Student: What is the target?

Tutor: NrdH-redoxin from Devosia, a small thioredoxin-like redox protein. The sequence used here may be just one domain of it.

Student: And the site? The binder is a nanobody, and these are the starting sequences.

Target: MQTSSSTTIEIYTTPTCPDCRQLKAWFDQLGIPFEEHDLARPGVAEQAKARTGVRVAPITVVGTKVYYGTHDTQRARLRQDWPGLFGSGR

Starting nanobody: QVQLAESGGGLVQPGGSLRLSCSASGGDFDNYAMGWYRQAPGKQRELVASIGTKRYGLTNYADSVKGRFTISRDNVEKRVYLEMNNLKPEDTAVYYCNARWLGVDYWGQGTQVTVSS

Backbone model:
């Protein structure tokens, strides 16, 4: 079985989350595709907690790694862990 | 490998308008994040405006140009535009088109914009 890259990116967000907007803009500005899950939809926060251990947006999942906290904190960790993908000069 | 070509720069009076155009060839334009940067003599290159991929198209503007400049993209013709209104002398710079894919930057050659009375 051939697996696709483990660089699939998912983000759990809420509609009124400034940090979420910053992260999505950052991914989009890097030309990096991502899937978005709206924590305000019924059951999604519970699913996020079960999957990641966290229910407070923003939550970013890259492969098996989970990132949470402010957009600045997550950007720093993502650049550190995935320099080939997030390490551009922006 | 993407190649970028800017056009539309020139000399304009304060308060005037210009429209920059950038054509992209090579690669998959729909998946590029596109942007305009500028560099004045003796200064570092700075972001002016960016627009994300076709799917999301999220825009971002430098504070100094908000309300005056508009970035847009034409996914059929593979072009990105910067509409610049109410131009000021401090907007004088070489303007560069940028494309970004999977975090990697590609640059055009630049086009000069001069705002002077």
């Amino acid at each position: 079985m051939q697996t696709s890259s483990s660089t699939t990116i998912e983000i759990y967000t809420t509609p009124t989350c400034p940090d979420c907007r910053q992260l999505k803009a950052w991914f989009d500005q890097l030309g990096i595709p991502f899937e978005e899950h709206d924590l305000a939809r019924p059951g999604v926060a519970e699913q996020a907690k079960a999957r990641t251990g966290v229910r407070v947006a923003p939550i970013t999942v890259v492969g098996t790694k989970v990132y949470y906290g402010t957009h600045d904190t997550q950007r720093a960790r993502l650049r550190q862990d995935w320099p080939g993908l997030f390490g551009s000069g922006r | 490998q993407v190649q970028l070509a800017e056009s539309g720069g020139g000399l304009v009076q304060p308060g005037g308008s210009l429209r920059l155009s950038c054509s992209a060839s090579g690669g998959d334009f729909d998946n590029y994040a596109m942007g305009w940067y500028r560099q004045a003599p003796g200064k570092q290159r700075e972001l002016v405006a960016s627009i994300g991929t076709k799917r999301y198209g999220l825009t971002n503007y430098a504070d100094s140009v908000k309300g005056r400049f508009t970035i847009s993209r034409d996914n059929v013709e593979k072009r990105v535009y910067l509409e610049m209104n109410n131009l000021k002398p401090e907007d004088t710079a070489v303007y560069y088109c940028n494309a970004r894919w999977l975090g990697v930057d590609y640059w055009g050659q630049g086009t000069q914009v001069t705002v002077s009375s």

Tutor: The site covers the end of a target helix, from K24 to L30, the loop from G31 to F34, and a stretch near the C-terminus around L85. Numbering runs sequentially along each chain, with no antibody scheme. All structures and binding effects here are computed, not measured. We compare each mutant with the template, meaning the best design so far.

Student: I'm thinking about G52->S in the binder's CDR2, with N98->R and L102->W in CDR3. Worth it?

Tutor: Probably, yes. A gain in binding is predicted, and this mutant becomes the template. G52 only grazes target D28, whereas the serine hydroxyl hydrogen-bonds to it. W102 keeps leucine's backbone hydrogen bonds to target L30 and G31, and its broad ring extends the packing from L85 to I9, I32 and P33. Neither residue at 98 makes a steady contact.

Elsewhere, binder N31 settles against target P33, and binder R55 packs on F34 and forms a salt bridge with E36, while the backbones of binder G57 and L58 let go of D28. The replacements come together, so none can take sole credit.

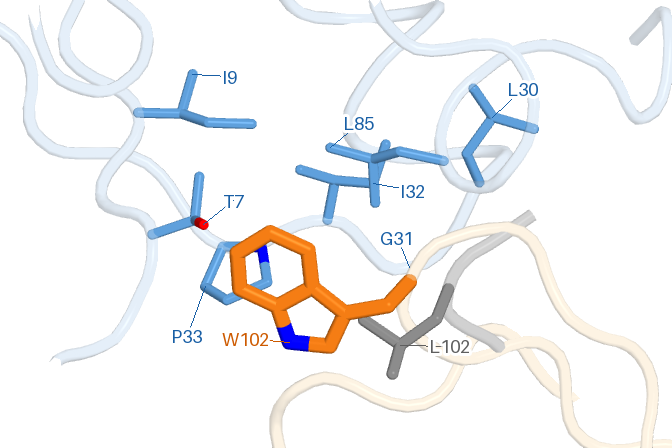
L102->W is shown near target I9, I32, P33 and L85, with the old side chain in gray, the new one in orange and target residues in blue. The close-ups each come from a single predicted structure, whose polar contacts are dashed; the text goes by what most predictions agree on, which may be fewer bonds.

Student: Would Y56->K, in CDR2, disrupt binding to the target?

Tutor: Yes, binding is predicted to be badly disrupted. Y56 rests against target D28 and F34. Lysine might seem a natural partner for the aspartate, but the mutant has no reliable pose. Perhaps a charged tip is a poor substitute for the ring's packing surface.

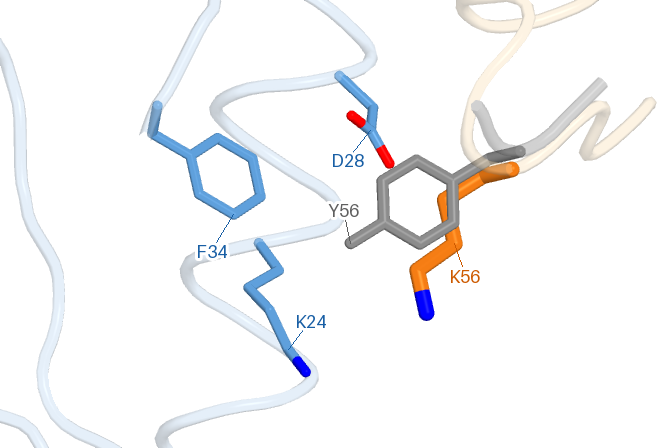
Y56->K is shown with target K24, D28 and F34.

Student: Does Y56->H strengthen how the binder holds onto the target?

Tutor: No, predicted binding gets weaker. Histidine keeps a ring, but a smaller, more polar one that may cover D28 and F34 less well. Its own contacts are uncertain.

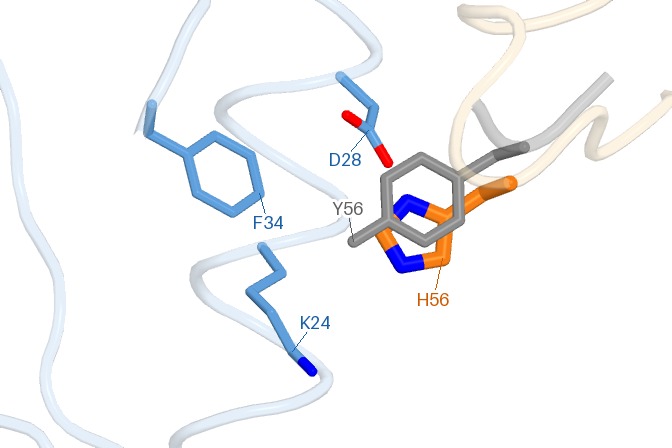
Y56->H is shown with target K24, D28 and F34.

Student: Any binding penalty from Y56->I?

Tutor: Yes, a penalty is predicted, with no dependable placement of the binder. Being hydrophobic is apparently not enough to replace tyrosine against D28 and F34. Isoleucine branches next to the backbone, which may be the wrong shape here.

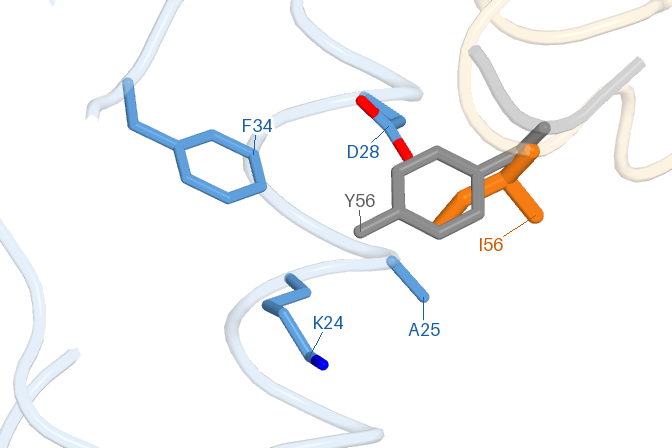
Y56->I is shown with target K24, A25, D28 and F34.

Student: Is the G103->H mutant, in CDR3, a poorer binder than the template?

Tutor: Yes, a poorer binder in the prediction. G103 makes a backbone hydrogen bond to target L30. Glycine allows close approaches and unusual backbone angles, which histidine may hinder, though the mutant's pose is too uncertain to tell.

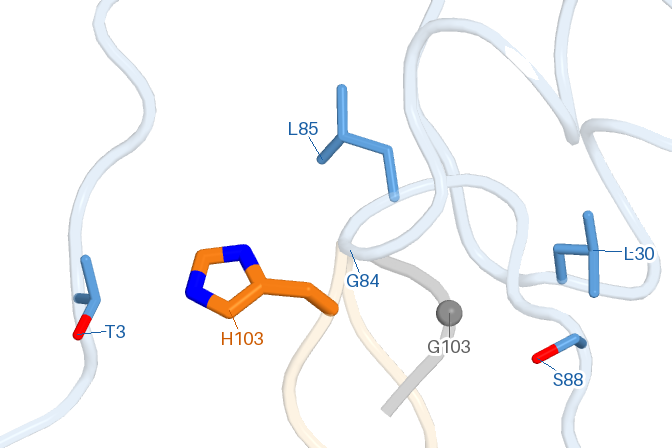
G103->H is shown with target L30, G84, L85 and S88.

Student: Can you tell me whether N31->I, in CDR1, loses or gains affinity?

Tutor: It is predicted to lose a lot. Binder N31 lies against target P33, and isoleucine would seem to suit a proline, yet no convincing complex emerges. That contact doesn't explain the loss.

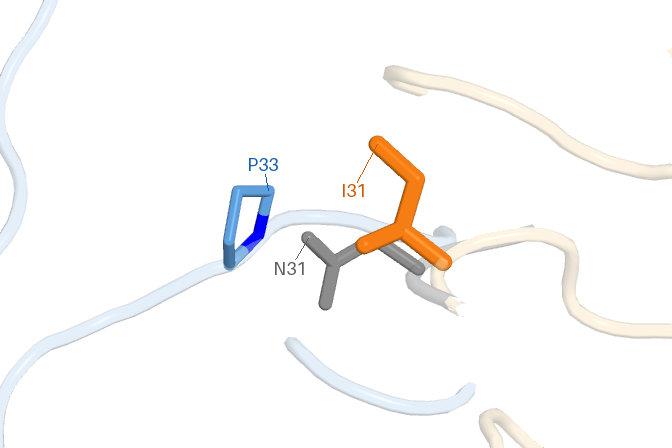
N31->I is shown beside target P33.

Student: What about W102->F? Worth it?

Tutor: Probably not; binding is predicted to fall. W102 spreads over target I9, I32, P33 and L85. Phenylalanine can't be placed with confidence, but its smaller ring plausibly covers less of this nonpolar patch.

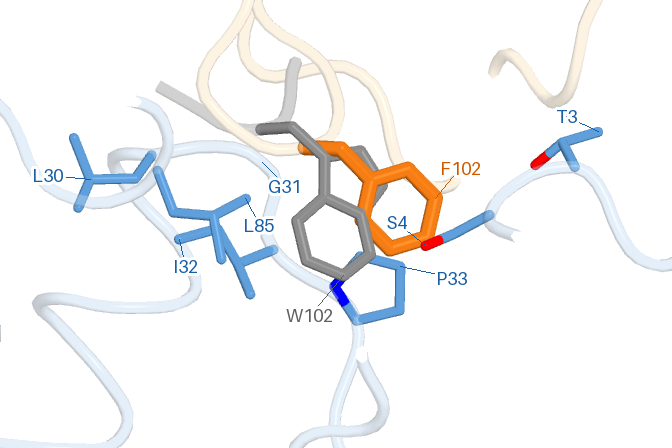
W102->F is shown with target L30, G31, I32, P33 and L85.

Student: Would Y56->M disrupt binding?

Tutor: No, it greatly enhances predicted binding, and this mutant is the new template. Where tyrosine lies on target D28 and F34, methionine lies along the helix on K24, A25 and D28, and its backbone hydrogen-bonds to D28. Binder S52 now packs against D28 and Q29, and binder L58 against A25, although W102 gives up its I9 contact and its backbone bond to L30.

My inference is that a flexible, unbranched, nonpolar chain lets CDR2 seat more snugly on the helix. Lysine is flexible too but charged, and isoleucine is nonpolar but branched.

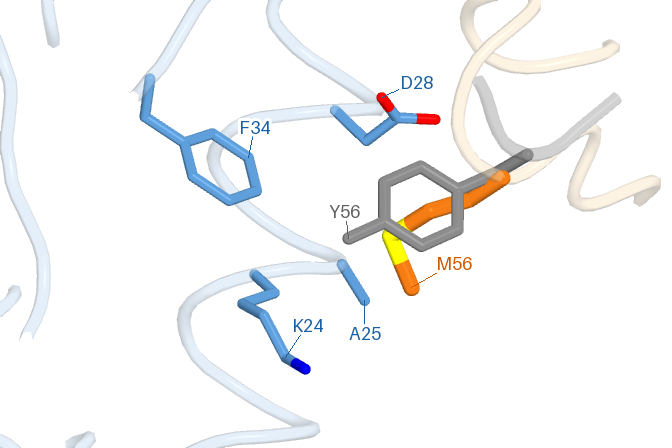
Y56->M is shown with target K24, A25, D28 and F34.

Student: Do R55->M in CDR2, with W101->H and D105->E in CDR3, strengthen the hold?

Tutor: No, predicted binding gets much weaker, and the pose is unresolved. R55 packs on target F34 and hydrogen-bonds to its backbone, a bond methionine's side chain can't donate. W101 only brushes target L30 and G31, and D105 brushes R90. Losing the arginine is a plausible cause, but this mutant doesn't isolate it.

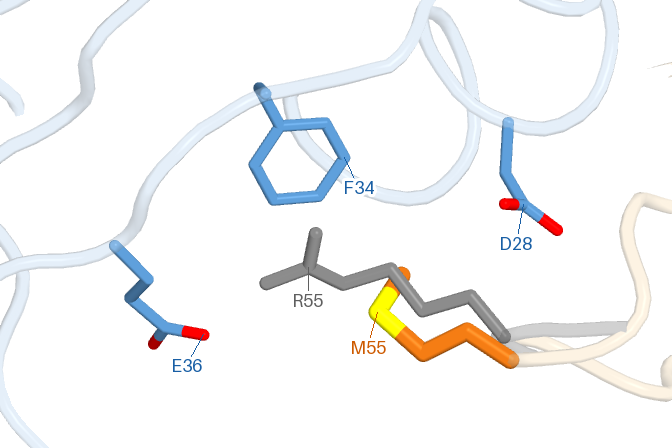
R55->M is shown near target D28, F34 and E36, with the mutant laid onto the template's pose.

Student: Any penalty from M56->N?

Tutor: Yes, a large predicted penalty. Asparagine hydrogen-bonds to target D28 but loses methionine's packing along the helix. Binder R55 gains a salt bridge to D28, and W102 regains I9. However, S52 loses its hydrogen bond to D28 and its contact with Q29, and binder T53 loses its backbone bond to D28. The new contacts seem not to make up for a loosened CDR2.

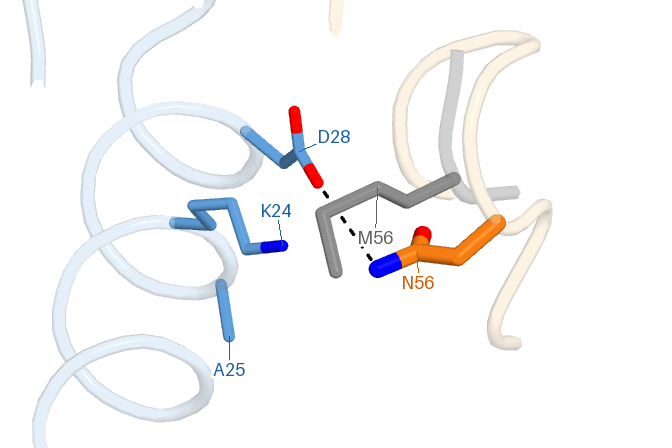
M56->N is shown with target K24, A25 and D28.

Student: Is L58->W, also in CDR2, a poorer binder than the template?

Tutor: Yes, it is expected to be far poorer. L58 sits against target A25 on the helix surface. Tryptophan may be too bulky for that spot, though there is no trustworthy pose to show it.

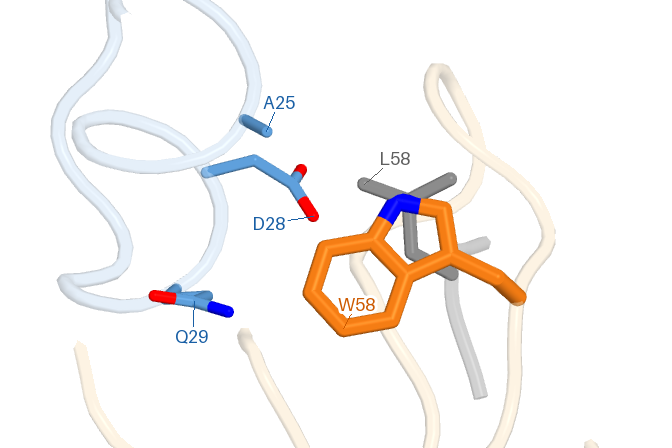
L58->W is shown with target A25, D28 and Q29.

Student: Does G103->T lose or gain affinity?

Tutor: It loses heavily in the prediction, with no clear binding position. In this template, the G103 backbone hydrogen-bonds to target L30 and S88. A branched side chain may disturb the loop shape those bonds need.

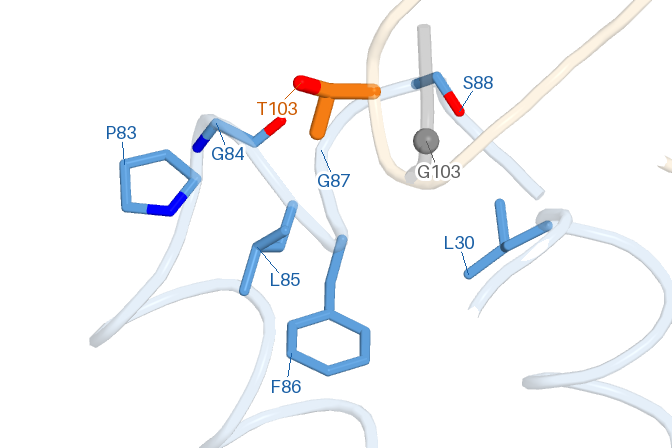
G103->T is shown near target L30, L85 and S88, with the mutant laid onto the template's pose.

Student: I'm thinking about R100->I in CDR3. Worth it?

Tutor: Probably, yes. A gain in binding is predicted, so it is carried into the template. Both residues pack on target L30, so the contacts alone don't explain the gain. Isoleucine may be a better nonpolar partner for leucine. It also removes a positive charge that sits near target R90 in the starting design.

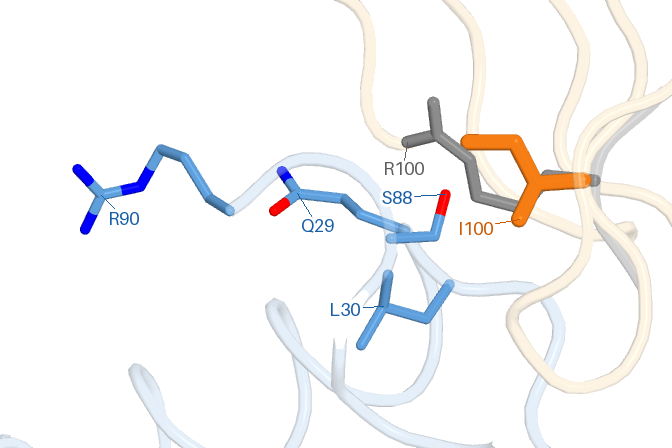
R100->I is shown with target Q29, L30, S88 and R90.

Student: Would A33->G, in CDR1, disrupt binding?

Tutor: Yes, severely, according to the prediction, and the binder finds no settled position. Binder A33 rests its methyl group on target Q29. Glycine removes that group and makes the backbone more flexible, and either could matter.

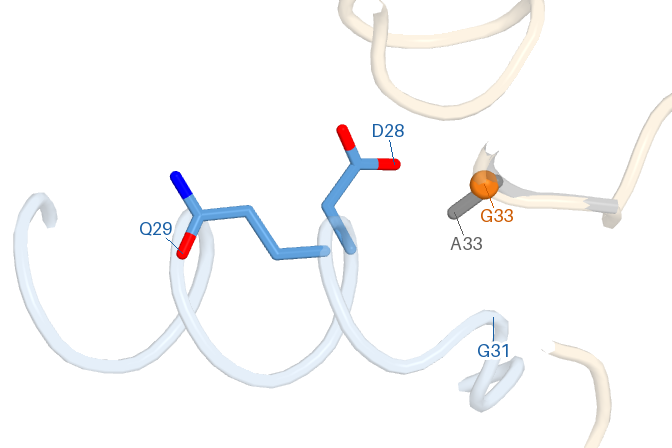
A33->G is shown with target D28, Q29 and G31.

Student: Does G103->Y strengthen the hold?

Tutor: No, modelled binding gets much weaker. Tyrosine keeps the backbone bond to target L30 and adds packing on L85, F86 and G87, while W102 recovers its own bond to L30. The extra contacts don't explain a loss. Taken with histidine and threonine, this suggests that adding a side chain here carries a cost, perhaps in loop strain.

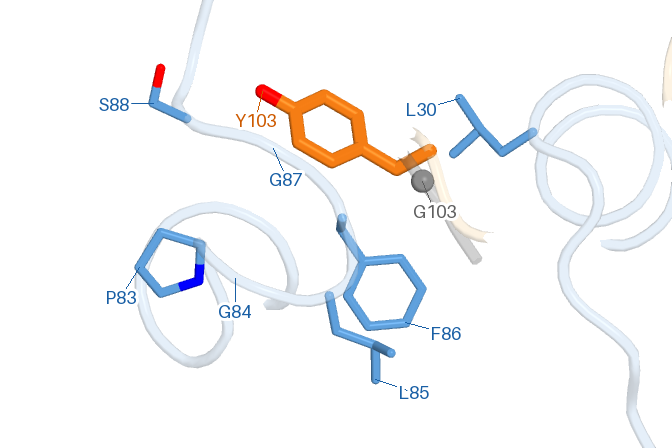
G103->Y is shown with target L30, L85, F86 and G87.

Student: Any penalty from S52->G, W101->R and W102->Y together?

Tutor: Yes, a heavy one is predicted, without a reliable pose. Glycine removes the hydroxyl that bonds to target D28, along with serine's packing on D28 and Q29. Tyrosine offers less ring than tryptophan to I32, P33 and L85, and arginine puts a charge where W101 skims L30 and G31. Their shares can't be separated.

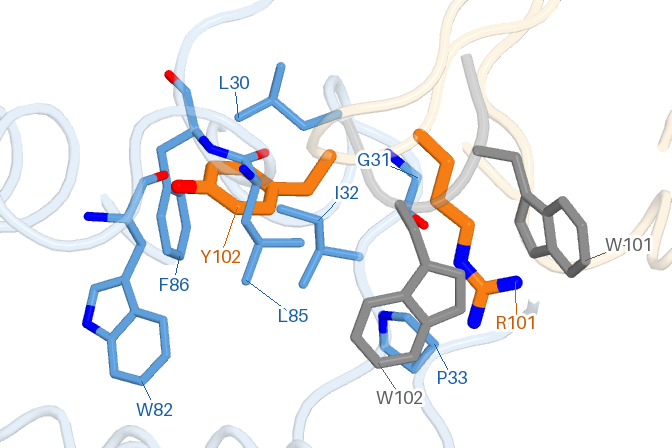
W102->Y and W101->R are shown near target L30, G31, I32, P33 and L85, with the mutant laid onto the template's pose.

Student: Is M56->H a poorer binder than the template?

Tutor: Yes, far poorer by prediction. Its contacts are uncertain, but a rigid, polar ring probably can't follow target K24, A25 and D28 as methionine does.

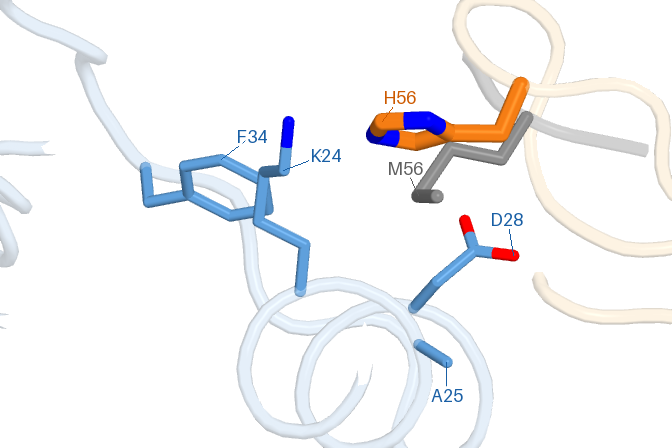
M56->H is shown with target K24, A25, D28 and F34.

Student: Does combining S52->E, T53->K and G103->N lose or gain affinity?

Tutor: A large loss is predicted, and the binder's position is unclear. S52 and T53 both hydrogen-bond to target D28 and pack against it. Glutamate would bring a like charge beside that aspartate, lysine lacks threonine's short reach and hydroxyl, and asparagine replaces the glycine bonded to L30. Any of these could contribute.

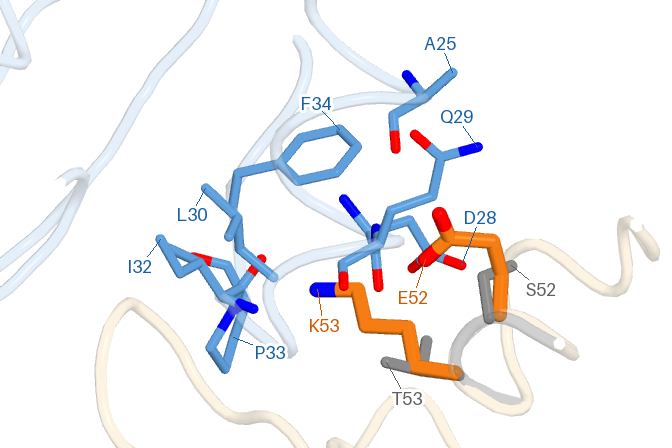
S52->E and T53->K are shown near target A25, D28 and Q29, with the mutant laid onto the template's pose.

Student: How about M56->N, R98->P and W102->T? Worth it?

Tutor: Probably not; binding is predicted to fall sharply, with no credible pose. M56->N already does poorly alone in an earlier template. Threonine is much too small to match tryptophan's coverage of target I32, P33 and L85. R98 hardly reaches target S88 and G89, but proline could distort the base of CDR3. We can't apportion the loss.

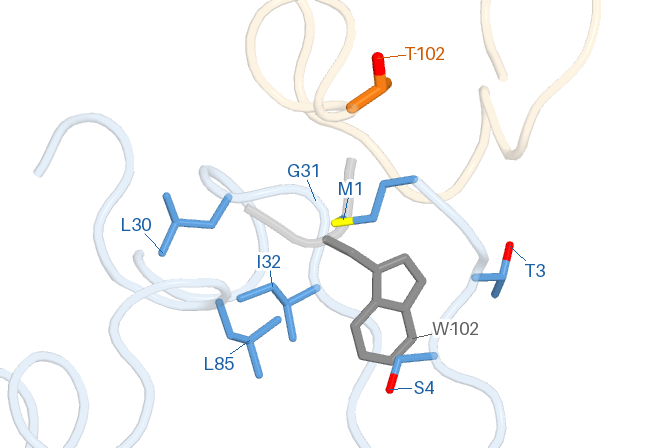
W102->T is shown near target L30, G31, I32 and L85, with the mutant laid onto the template's pose.

Student: Which design is best overall?

Tutor: The one carrying G52->S, Y56->M, N98->R, R100->I and L102->W. It is predicted to bind far better than the starting nanobody, though confidence in its interface is moderate and real binding is unknown.

Its sequence is: QVQLAESGGGLVQPGGSLRLSCSASGGDFDNYAMGWYRQAPGKQRELVASISTKRMGLTNYADSVKGRFTISRDNVEKRVYLEMNNLKPEDTAVYYCRAIWWGVDYWGQGTQVTVSS

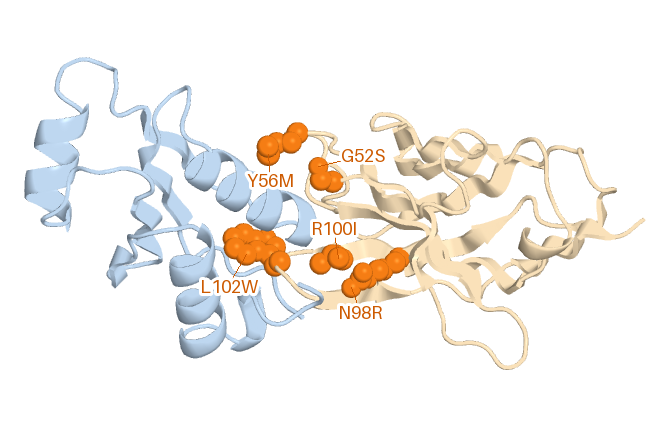
The whole final complex is shown with the target in pale blue, the binder in pale orange and the side chains that differ from the start as orange spheres.

Student: So what does this target want from a binder?

Tutor: The predictions favor a close fit on the helix around target D28, together with nonpolar cover of the neighboring patch. In the binder's CDR2, that means flexible, nonpolar methionine at 56 along target K24, A25 and D28, and leucine at 58 against A25. Small hydroxyl residues at 52 and 53 bond to D28, and R55 bonds to the F34 backbone, though those positions change only in combinations.

In CDR3, they favor isoleucine at 100 against target L30, tryptophan at 102 across I32, P33 and L85, and glycine at 103 for the backbone bond to L30. In CDR1, they favor keeping binder N31 on target P33 and binder A33 on Q29.

They argue against charged, polar or branched replacements at 56, tryptophan at 58, a smaller ring at 102, isoleucine at 31, glycine at 33, and a side chain at 103, even one that adds contacts.